# Fitting a minibinder to a Cryptosporidium CID domain-containing protein

The target, a CID domain-containing protein from Cryptosporidium, or possibly one domain of it: MRDNKGREENYPVVPTDRILRNFKQLSHHNDSISQMASWLSFYRSSGEQLCSLFGEAFVDKSLREEERLAIFYVFHEMVTRAITNDDESRKFFLIGYEQFLLTAAPIISRLTFEQRSPYLQVVRLWQSHQRFPQNVCERLRLLFNSQSGKLI

The starting design, a minibinder of 92 residues: SYDDDFFSGSSSLELGKKYQPIIKAIFKFYFGDDIPDFSSLSESDMKKILKDTKKLLKNSEFVDSLIKELSDDDKELLKEFKKILKSDDDDD

In silico complex, binder last:
């Protein structure tokens, strides 16, 4: 069990606790969302850890809904910035679907219609700009609407 | 572009690397993180970071707070950086 020659000294260590803490302090101001996305972009190569952290932060029961939406908007901003026909971007989108969006869907589906609307609007943007495959966007809309929370 | 303080042919990555101590200080102050080296960033990534940084540096209360965390050399670097970013706002 020796891999000193295989060390990846250039891979950054993801600051997991700091990221989760900052998700909890995230402001709904547009500058706060953009700055968070800029920060997380330094860790783009660690997409699996990053998307797992999005899921972990989103499901935190102590968050208010506006804070949850802000986390979703950070992810949306990273999707928007990562675009064109880049293989690393495609991996990020797939991992984001599997580890964040599927995790977020049950929570979103139980929101009121008015609270779900911003999430659905983002999915419509993703579809119209081909950020995700059409079948993925169709599935997300179904999942976000599948267990519509009863008002009250 | 003709009125940019960015040199024609200059890249956002080169500008960001030149002022890397300031960008690192901003993320350290705002997020408490020593962000990694900029070598993995794309030109598009850096354009967004510089746009966000320009907005932050227009806030004088933020700048005053940031200055308290900077070395004397980095305070001078910040002054230069602000001039370059502010001149970018003067497009017609």
């Amino acid at each position: 069990m020796r891999d000193n020659k295989g060390r990846e000294e250039n891979y950054p260590v993801v600051p997991t606790d700091r990221i989760l803490r900052n998700f909890k302090q995230l402001s709904h101001h547009n500058d706060s969302i953009s700055q968070m996305a800029s920060w997380l972009s330094f860790y783009r190569s660690s997409g699996e850890q990053l998307c797992s952290l999005f899921g972990e932060a989103f499901v935190d029961k102590s968050l208010r809904e506006e804070e949850r939406l802000a986390i979703f908007y950070v992810f949306h901003e990273m999707v928007t910035r990562a675009i064109t026909n880049d293989d690393e971007s495609r991996k990020f989108f797939l991992i984001g679907y599997e580890q964040f969006l599927l995790t977020a869907a049950p929570i979103i589906s139980r929101l009121t219609f008015e609270q779900r609307s911003p999430y659905l609007q983002v999915v419509r943007l993703w579809q119209s700009h081909q950020r995700f495959p059409q079948n993925v966007c169709e599935r997300l809309r179904l999942l976000f609407n599948s267990q519509s929370g009863k008002l009250i | 572009s003709y009125d940019d303080d960015f040199f024609s042919g200059s890249s956002s990555l080169e500008l960001g690397k030149k002022y890397q101590p300031i960008i690192k200080a901003i993320f350290k102050f705002y997020f408490g993180d020593d962000i990694p080296d900029f070598s993995s960033l794309s030109e598009s990534d850096m354009k967004k970071i510089l746009k966000d940084t320009k907005k932050l540096l227009k806030n004088s209360e933020f700048v005053d707070s940031l200055i308290k965390e900077l070395s004397d050399d980095d305070k001078e670097l910040l002054k230069e950086f602000k001039k370059i970013l502010k001149s970018d706002d003067d497009d017609d």

The site was largely helical, with the target's aromatic W39, F42 and Y43 lying among polar residues such as S34, Q35 and S38 and the arginines R18, R44 and R81. The binder met it with helix 1, which presented F27, Y30 and F31, a loop that included D33, I35, P36, F38 and L41, and helix 2, which presented D45, K48, I49, D52, K55 and L56.

All structures and binding effects here are model predictions, not experimental findings. Each round added mutations to the template, meaning the best design up to that point.

## The loop and its flanking helices

Round 1 made P36M, I49V and D52R, which were predicted to leave a far poorer binder than the template. P36 had rested on the target's P12, F42 and Y43, and I49 on its S38 and F42. D52 had hydrogen-bonded to target S34 and S38 and formed a salt bridge with R81. An arginine there might repel R81, but the variant could not be placed reliably enough to tell.

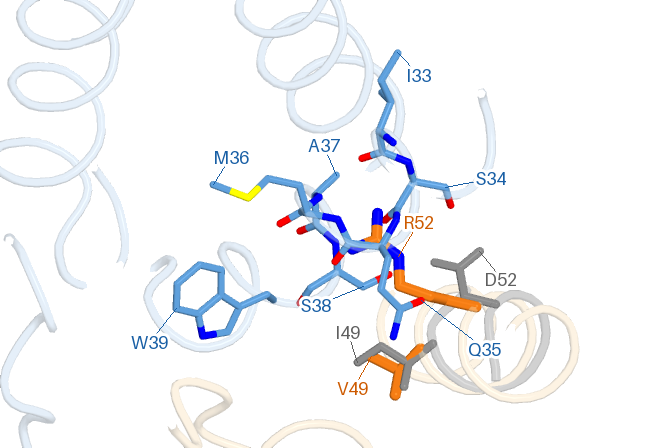
D52R and I49V laid onto the template's pose near target S34, Q35 and S38, with old side chains gray, new ones orange and target residues blue. In every panel, a dashed line is a polar contact in that particular model; the description keeps to bonds found in a majority of the models.

In round 2, the modelled interface with I26V and D34F was likely much worse than the template's. I26 had made no lasting contact, and D34 had only grazed target Y43. Those contacts did not explain the result, and the variant's own position was uncertain.

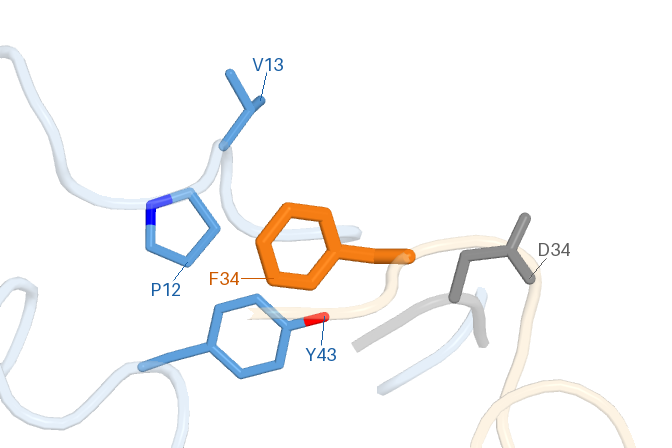
D34F beside the target's P12, V13 and Y43.

For round 3, P36W and I49Q, the binding prediction was a large loss. No dependable complex emerged. Both original residues had leaned on target F42, so a bulky indole in place of proline and a polar amide in place of isoleucine could each have disturbed the packing around that ring.

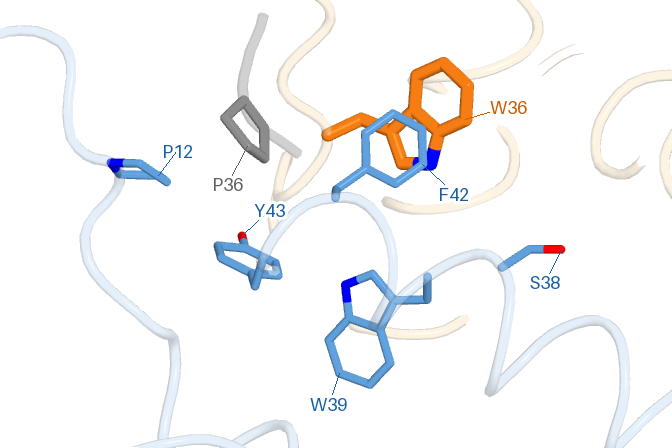
P36W overlaid on the template's pose, with target P12, W39, F42 and Y43.

## Helix 1 and the surface around target W39

Round 4 combined F27A, F31Y and F38L and was predicted to weaken binding greatly. F27 had covered the target's S38, W39 and F42, F31 its N22, Q35, M36 and W39, and F38 its F42. Alanine removed a ring and tyrosine added a hydroxyl that may have been hard to bury, though there was no trustworthy structure to check either idea.

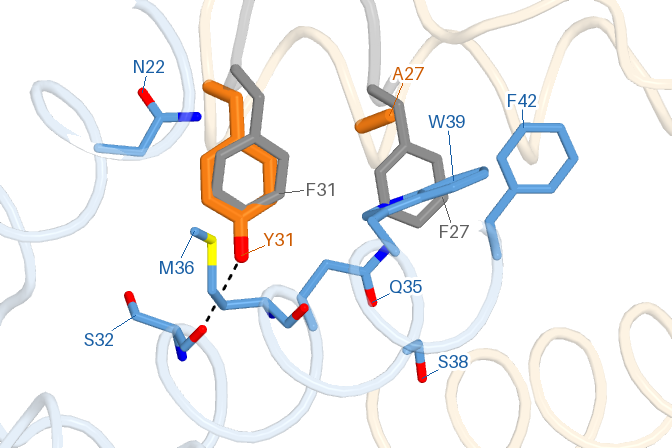
F31Y and F27A among target N22, Q35, M36, W39 and F42.

With F27T, D33M and D52L in round 5, the computed interface was likely far inferior to the template's. The binding geometry was unresolved. Besides the loss of the F27 ring, nonpolar side chains could not have kept the hydrogen bonds from D33 to target W39 and Y43, or those from D52 to the target's serines.

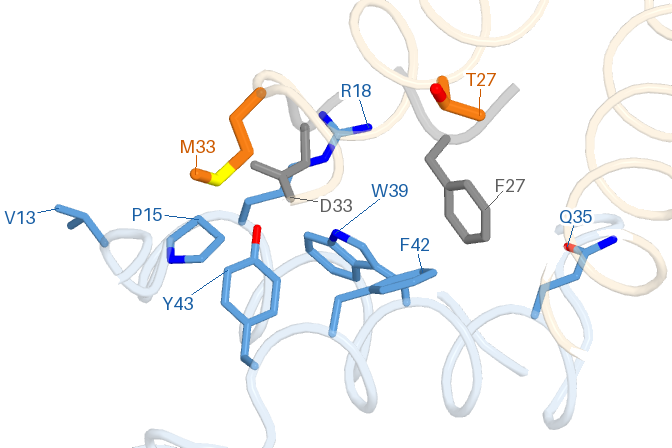
D33M and F27T with the target's P15, R18, W39, F42 and Y43.

The call for round 6, F27R, F31M and D45I, was a steep drop in predicted binding. Both phenylalanines on target W39 were gone, as was the carboxylate that had paired with target R44. Without a credible placement of the variant, the cost could not be divided among them.

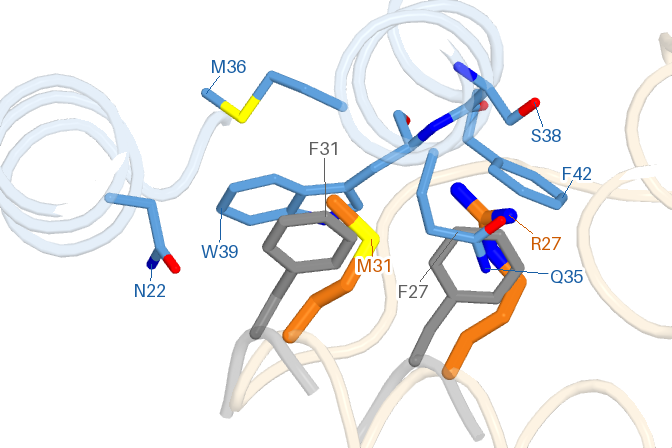
F31M and F27R superposed on the template's pose, near target Q35, M36, W39 and F42.

## Around target F42 and R81

Round 7 introduced F38L and K48D, which were expected to make a much poorer binder. L38 still touched target F42, and D48 lay against target R81 as the lysine had, while the binder's D33 lost its hydrogen bond to target W39. An acid beside an arginine looked attractive on paper, but no salt bridge appeared. The contacts hardly accounted for so large a decline.

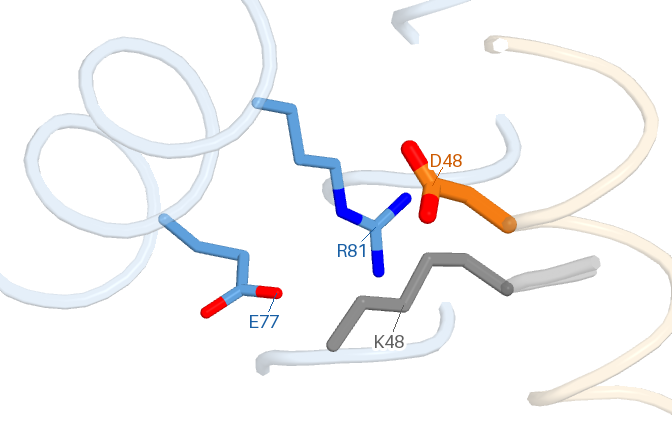
K48D next to the target's E77 and R81.

In round 8, I49V and D52E gave a modelled interface that likely fell far short of the template's. No convincing pose was found, although both mutations were conservative. Valine may have been too short to reach target S38 and F42, or glutamate too long to engage S34, S38 and R81 together.

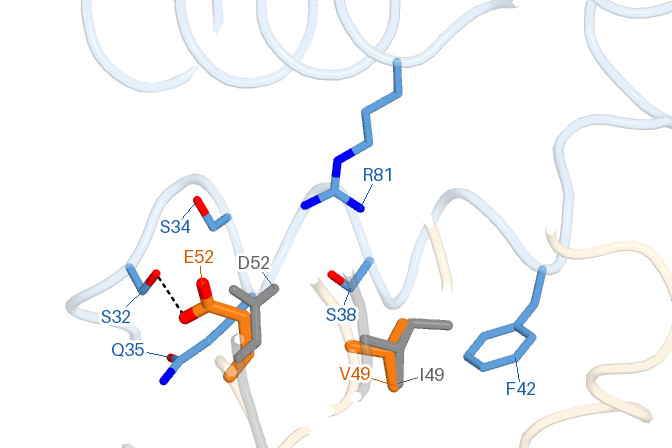
D52E and I49V facing target S34, S38, F42 and R81.

For F27V and P36F in round 9, the binding forecast was a heavy loss. The variant had no well-defined place on the target. One side chain bordering target F42 had shrunk while another had grown, which suggested that being hydrophobic was not enough without the matching shape.

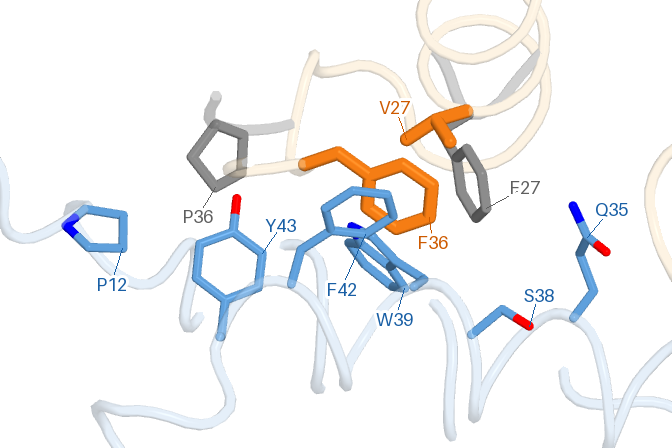
P36F and F27V set onto the template's pose, with target P12, W39, F42 and Y43.

## The helix 1–loop junction and its neighbours

Round 10 paired F31M with D33E and was predicted to leave a poorer binder than the template. M31 kept target Q35 and W39 but gave up N22 and M36, perhaps because a thin chain covered less than a ring. E33 lay against target P15, R18 and W39 without the aspartate's hydrogen bonds. Elsewhere, the binder's G32 lost its backbone hydrogen bond to target R18, and D52 gained contact with target Q35.

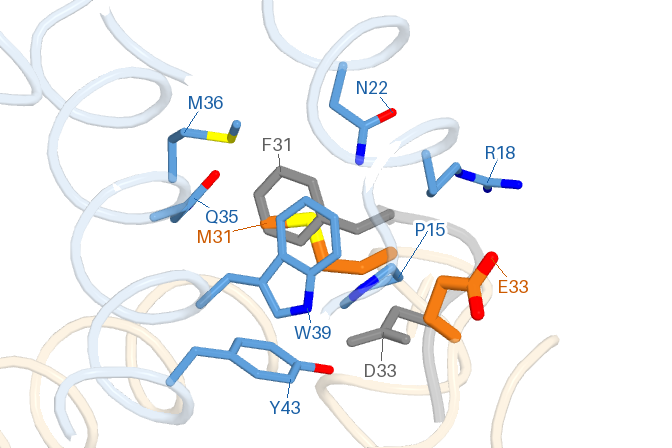
F31M and D33E among target P15, R18, N22, Q35, M36 and W39.

With F31L, D33M and D52S in round 11, the computed interface was likely much worse. The new contacts could not be established. Leucine offered less surface than the F31 ring, methionine lacked the hydrogen-bonding carboxylate of D33, and serine could not form a salt bridge with target R81. Any of these might have mattered.

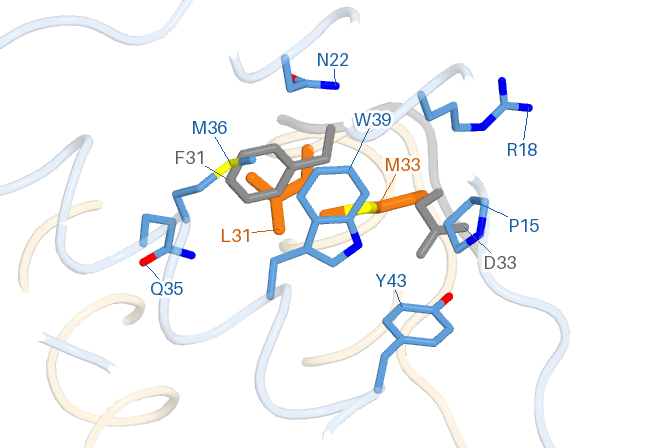
D33M and F31L mapped onto the template's pose, near target P15, N22, W39 and Y43.

The prediction for round 12, P36W and L56H, was a large loss of binding. The complex was too uncertain to read. Tryptophan may again have crowded the proline's place beside target P12, F42 and Y43, but histidine had also replaced a leucine that rested on target Q35.

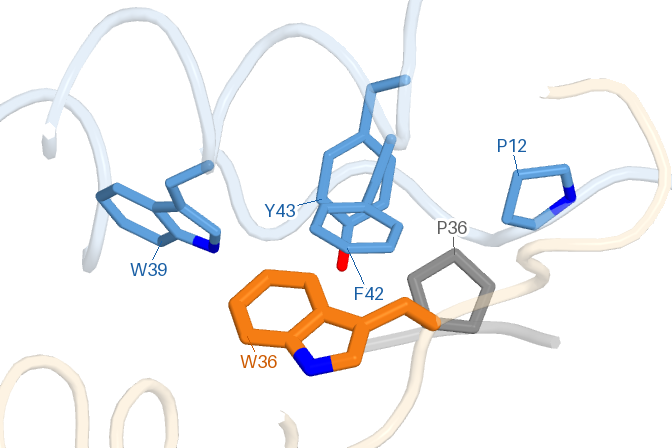
P36W laid over the template's pose beside target P12, W39, F42 and Y43.

Round 13 made Y30K, D33E and I35V, which were predicted to give a better binder and were carried forward as the new template. K30 only brushed target Q35, where tyrosine had packed, and V35 stayed on target F42. E33 kept target P15 and exchanged the contacts with W39 and Y43 for a salt bridge to R18. The binder's D34 gained a backbone hydrogen bond to target Y43, and D52 settled against target Q35.

No mutation could be credited alone. Since D33E had also been present in round 10, the opposite outcomes pointed to its companions and made F31M the likelier cause of that earlier loss.

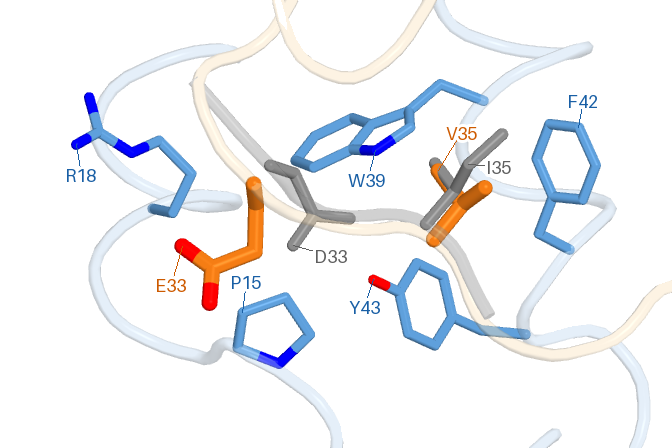
D33E and I35V with the target's P15, R18, W39, F42 and Y43.

In round 14, the modelled interface with F31N, L41V and D52H was likely far worse than the new template's. In that template, F31 had added a backbone hydrogen bond to target N22 to its packing, and L41 had touched target S41 and F42. The variant found no reliable seat, plausibly because it shrank both side chains and removed the D52 carboxylate.

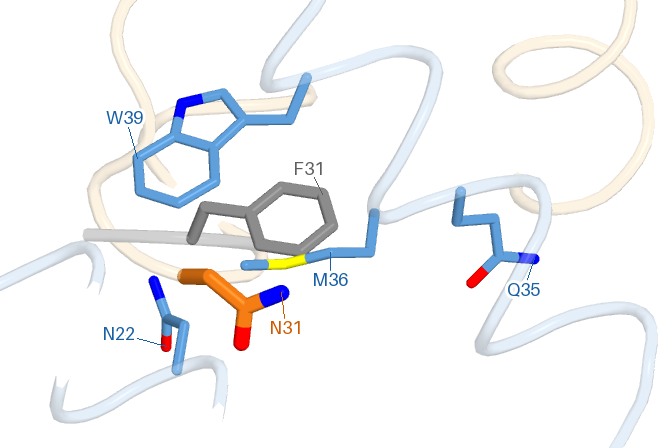
F31N overlaid on the template's pose, among target N22, Q35, M36 and W39.

## Helix 2 and the adjoining loop

For round 15, S44N and K48N, the binding prediction was a gain, and both mutations joined the template. N44 preserved the serine's hydrogen bond to the backbone of target R81. N48 still lay against R81, and its own backbone now hydrogen-bonded to target S38. Removing a positive charge beside the arginine might have helped, but K48D had also done that in the much poorer round 7 variant, alongside F38L. A preference for a neutral amide here was therefore only a possibility.

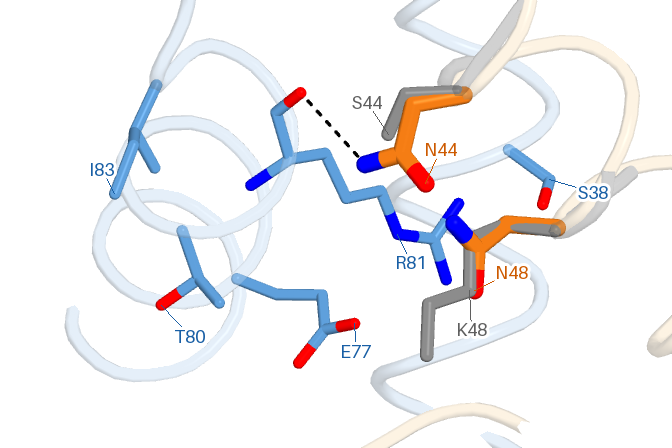
K48N and S44N near target S38, T80 and R81.

Round 16 brought E33W, P36L and D45Y, which were predicted to leave a weaker binder. W33 touched only target P15, as E33 had in this template, where the salt bridge to R18 was no longer seen. L36 lost target P12. Y45 spread over target S41, R44, R81 and A82 but gave up the salt bridge to R44. The binder's S40 gained a backbone hydrogen bond to target R44, while N48 lost its bond to target S38. The wider packing apparently did not repay these losses.

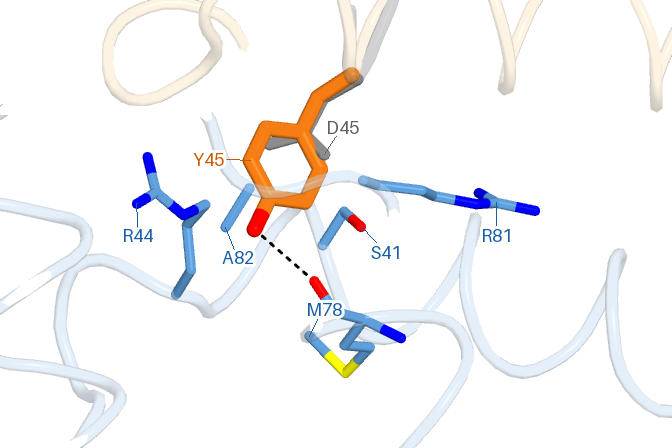
D45Y with the target's S41, R44, R81 and A82.

With G9F and D52Q in round 17, the computed interface was likely worse than the template's. Binder position 9 had no stable target contact before or after. Q52 still touched target S34 and Q35, but the serine hydrogen bonds and the R81 salt bridge disappeared, and the binder's F31 stopped packing against target N22. The missing carboxylate was the simplest explanation, although G9F could have affected the fold.

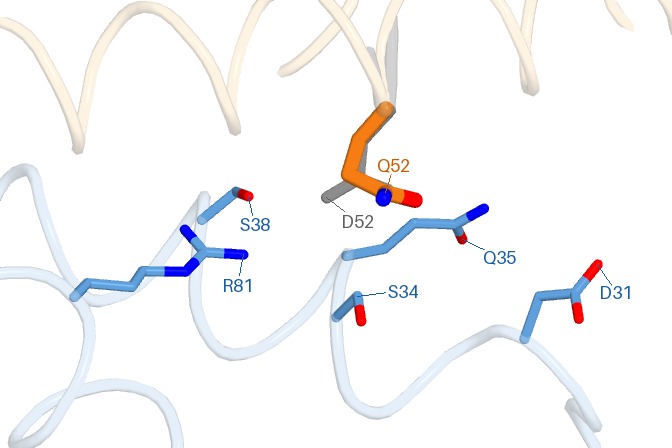
D52Q facing target S34, Q35, S38 and R81.

The call for round 18, E33V and V35D, was a loss in predicted binding. V33 met target W39 and Y43 instead of P15, while D35 lost touch with target F42. The binder's D34 lost its backbone bond to target Y43, and P36 came away from target P12 and Y43. A charge facing an aromatic surface may have displaced the loop, though E33V could have contributed.

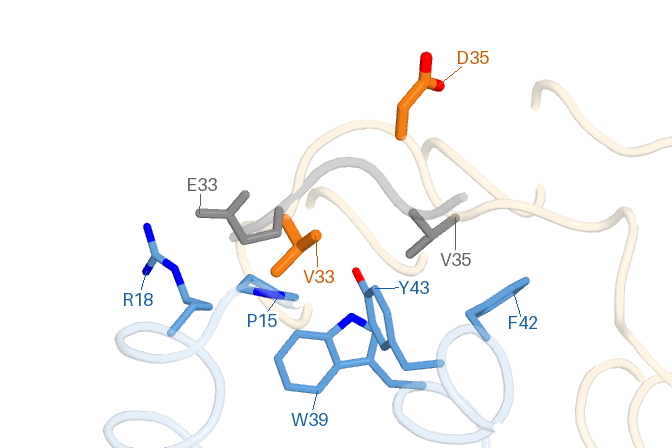
E33V and V35D beside target P15, W39, F42 and Y43.

## The interface as a whole

The best design was the round 15 template, carrying Y30K, D33E, I35V, S44N and K48N. It was predicted to bind far better than the starting design, and its interface was modelled with confidence.

Its sequence: SYDDDFFSGSSSLELGKKYQPIIKAIFKFKFGEDVPDFSSLSENDMKNILKDTKKLLKNSEFVDSLIKELSDDDKELLKEFKKILKSDDDDD

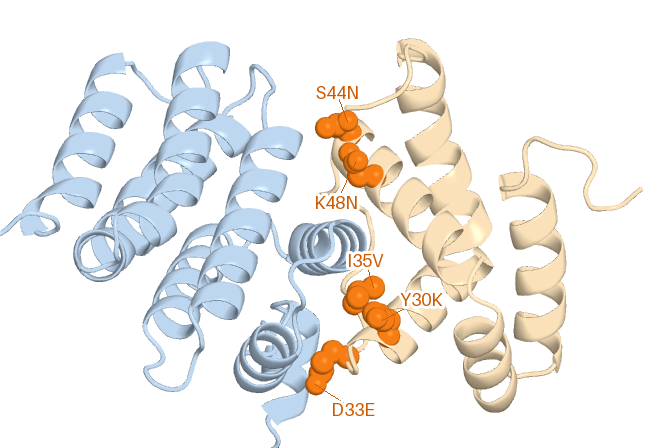
The whole final complex, with the target pale blue, the binder pale orange and the side chains that differ from the start as orange spheres.

The predictions favored a close hydrophobic fit over the target's W39, F42 and Y43. On the binder, that meant phenylalanines at 27 and 31, a small branched side chain at 35 and proline at 36, supported by F38, L41 and I49. Positions 30 and 33 had room for change, with lysine and glutamate in the best design.

Along helix 2, the predictions favored aspartate at 52 for the target's S34, S38 and R81, aspartate at 45 for its R44, and asparagines at 44 and 48 beside its R81. The binder's K55 paired with target D31, and L56 rested on target Q35.

The changes they argued against were replacing either of the binder's F27 and F31 rings, enlarging P36, putting an acid at 35, and exchanging D52, even for glutamate or glutamine. Because every round combined mutations, these preferences remained inferences, best supported at positions 27, 31, 36 and 52, where varied replacements always accompanied a predicted loss.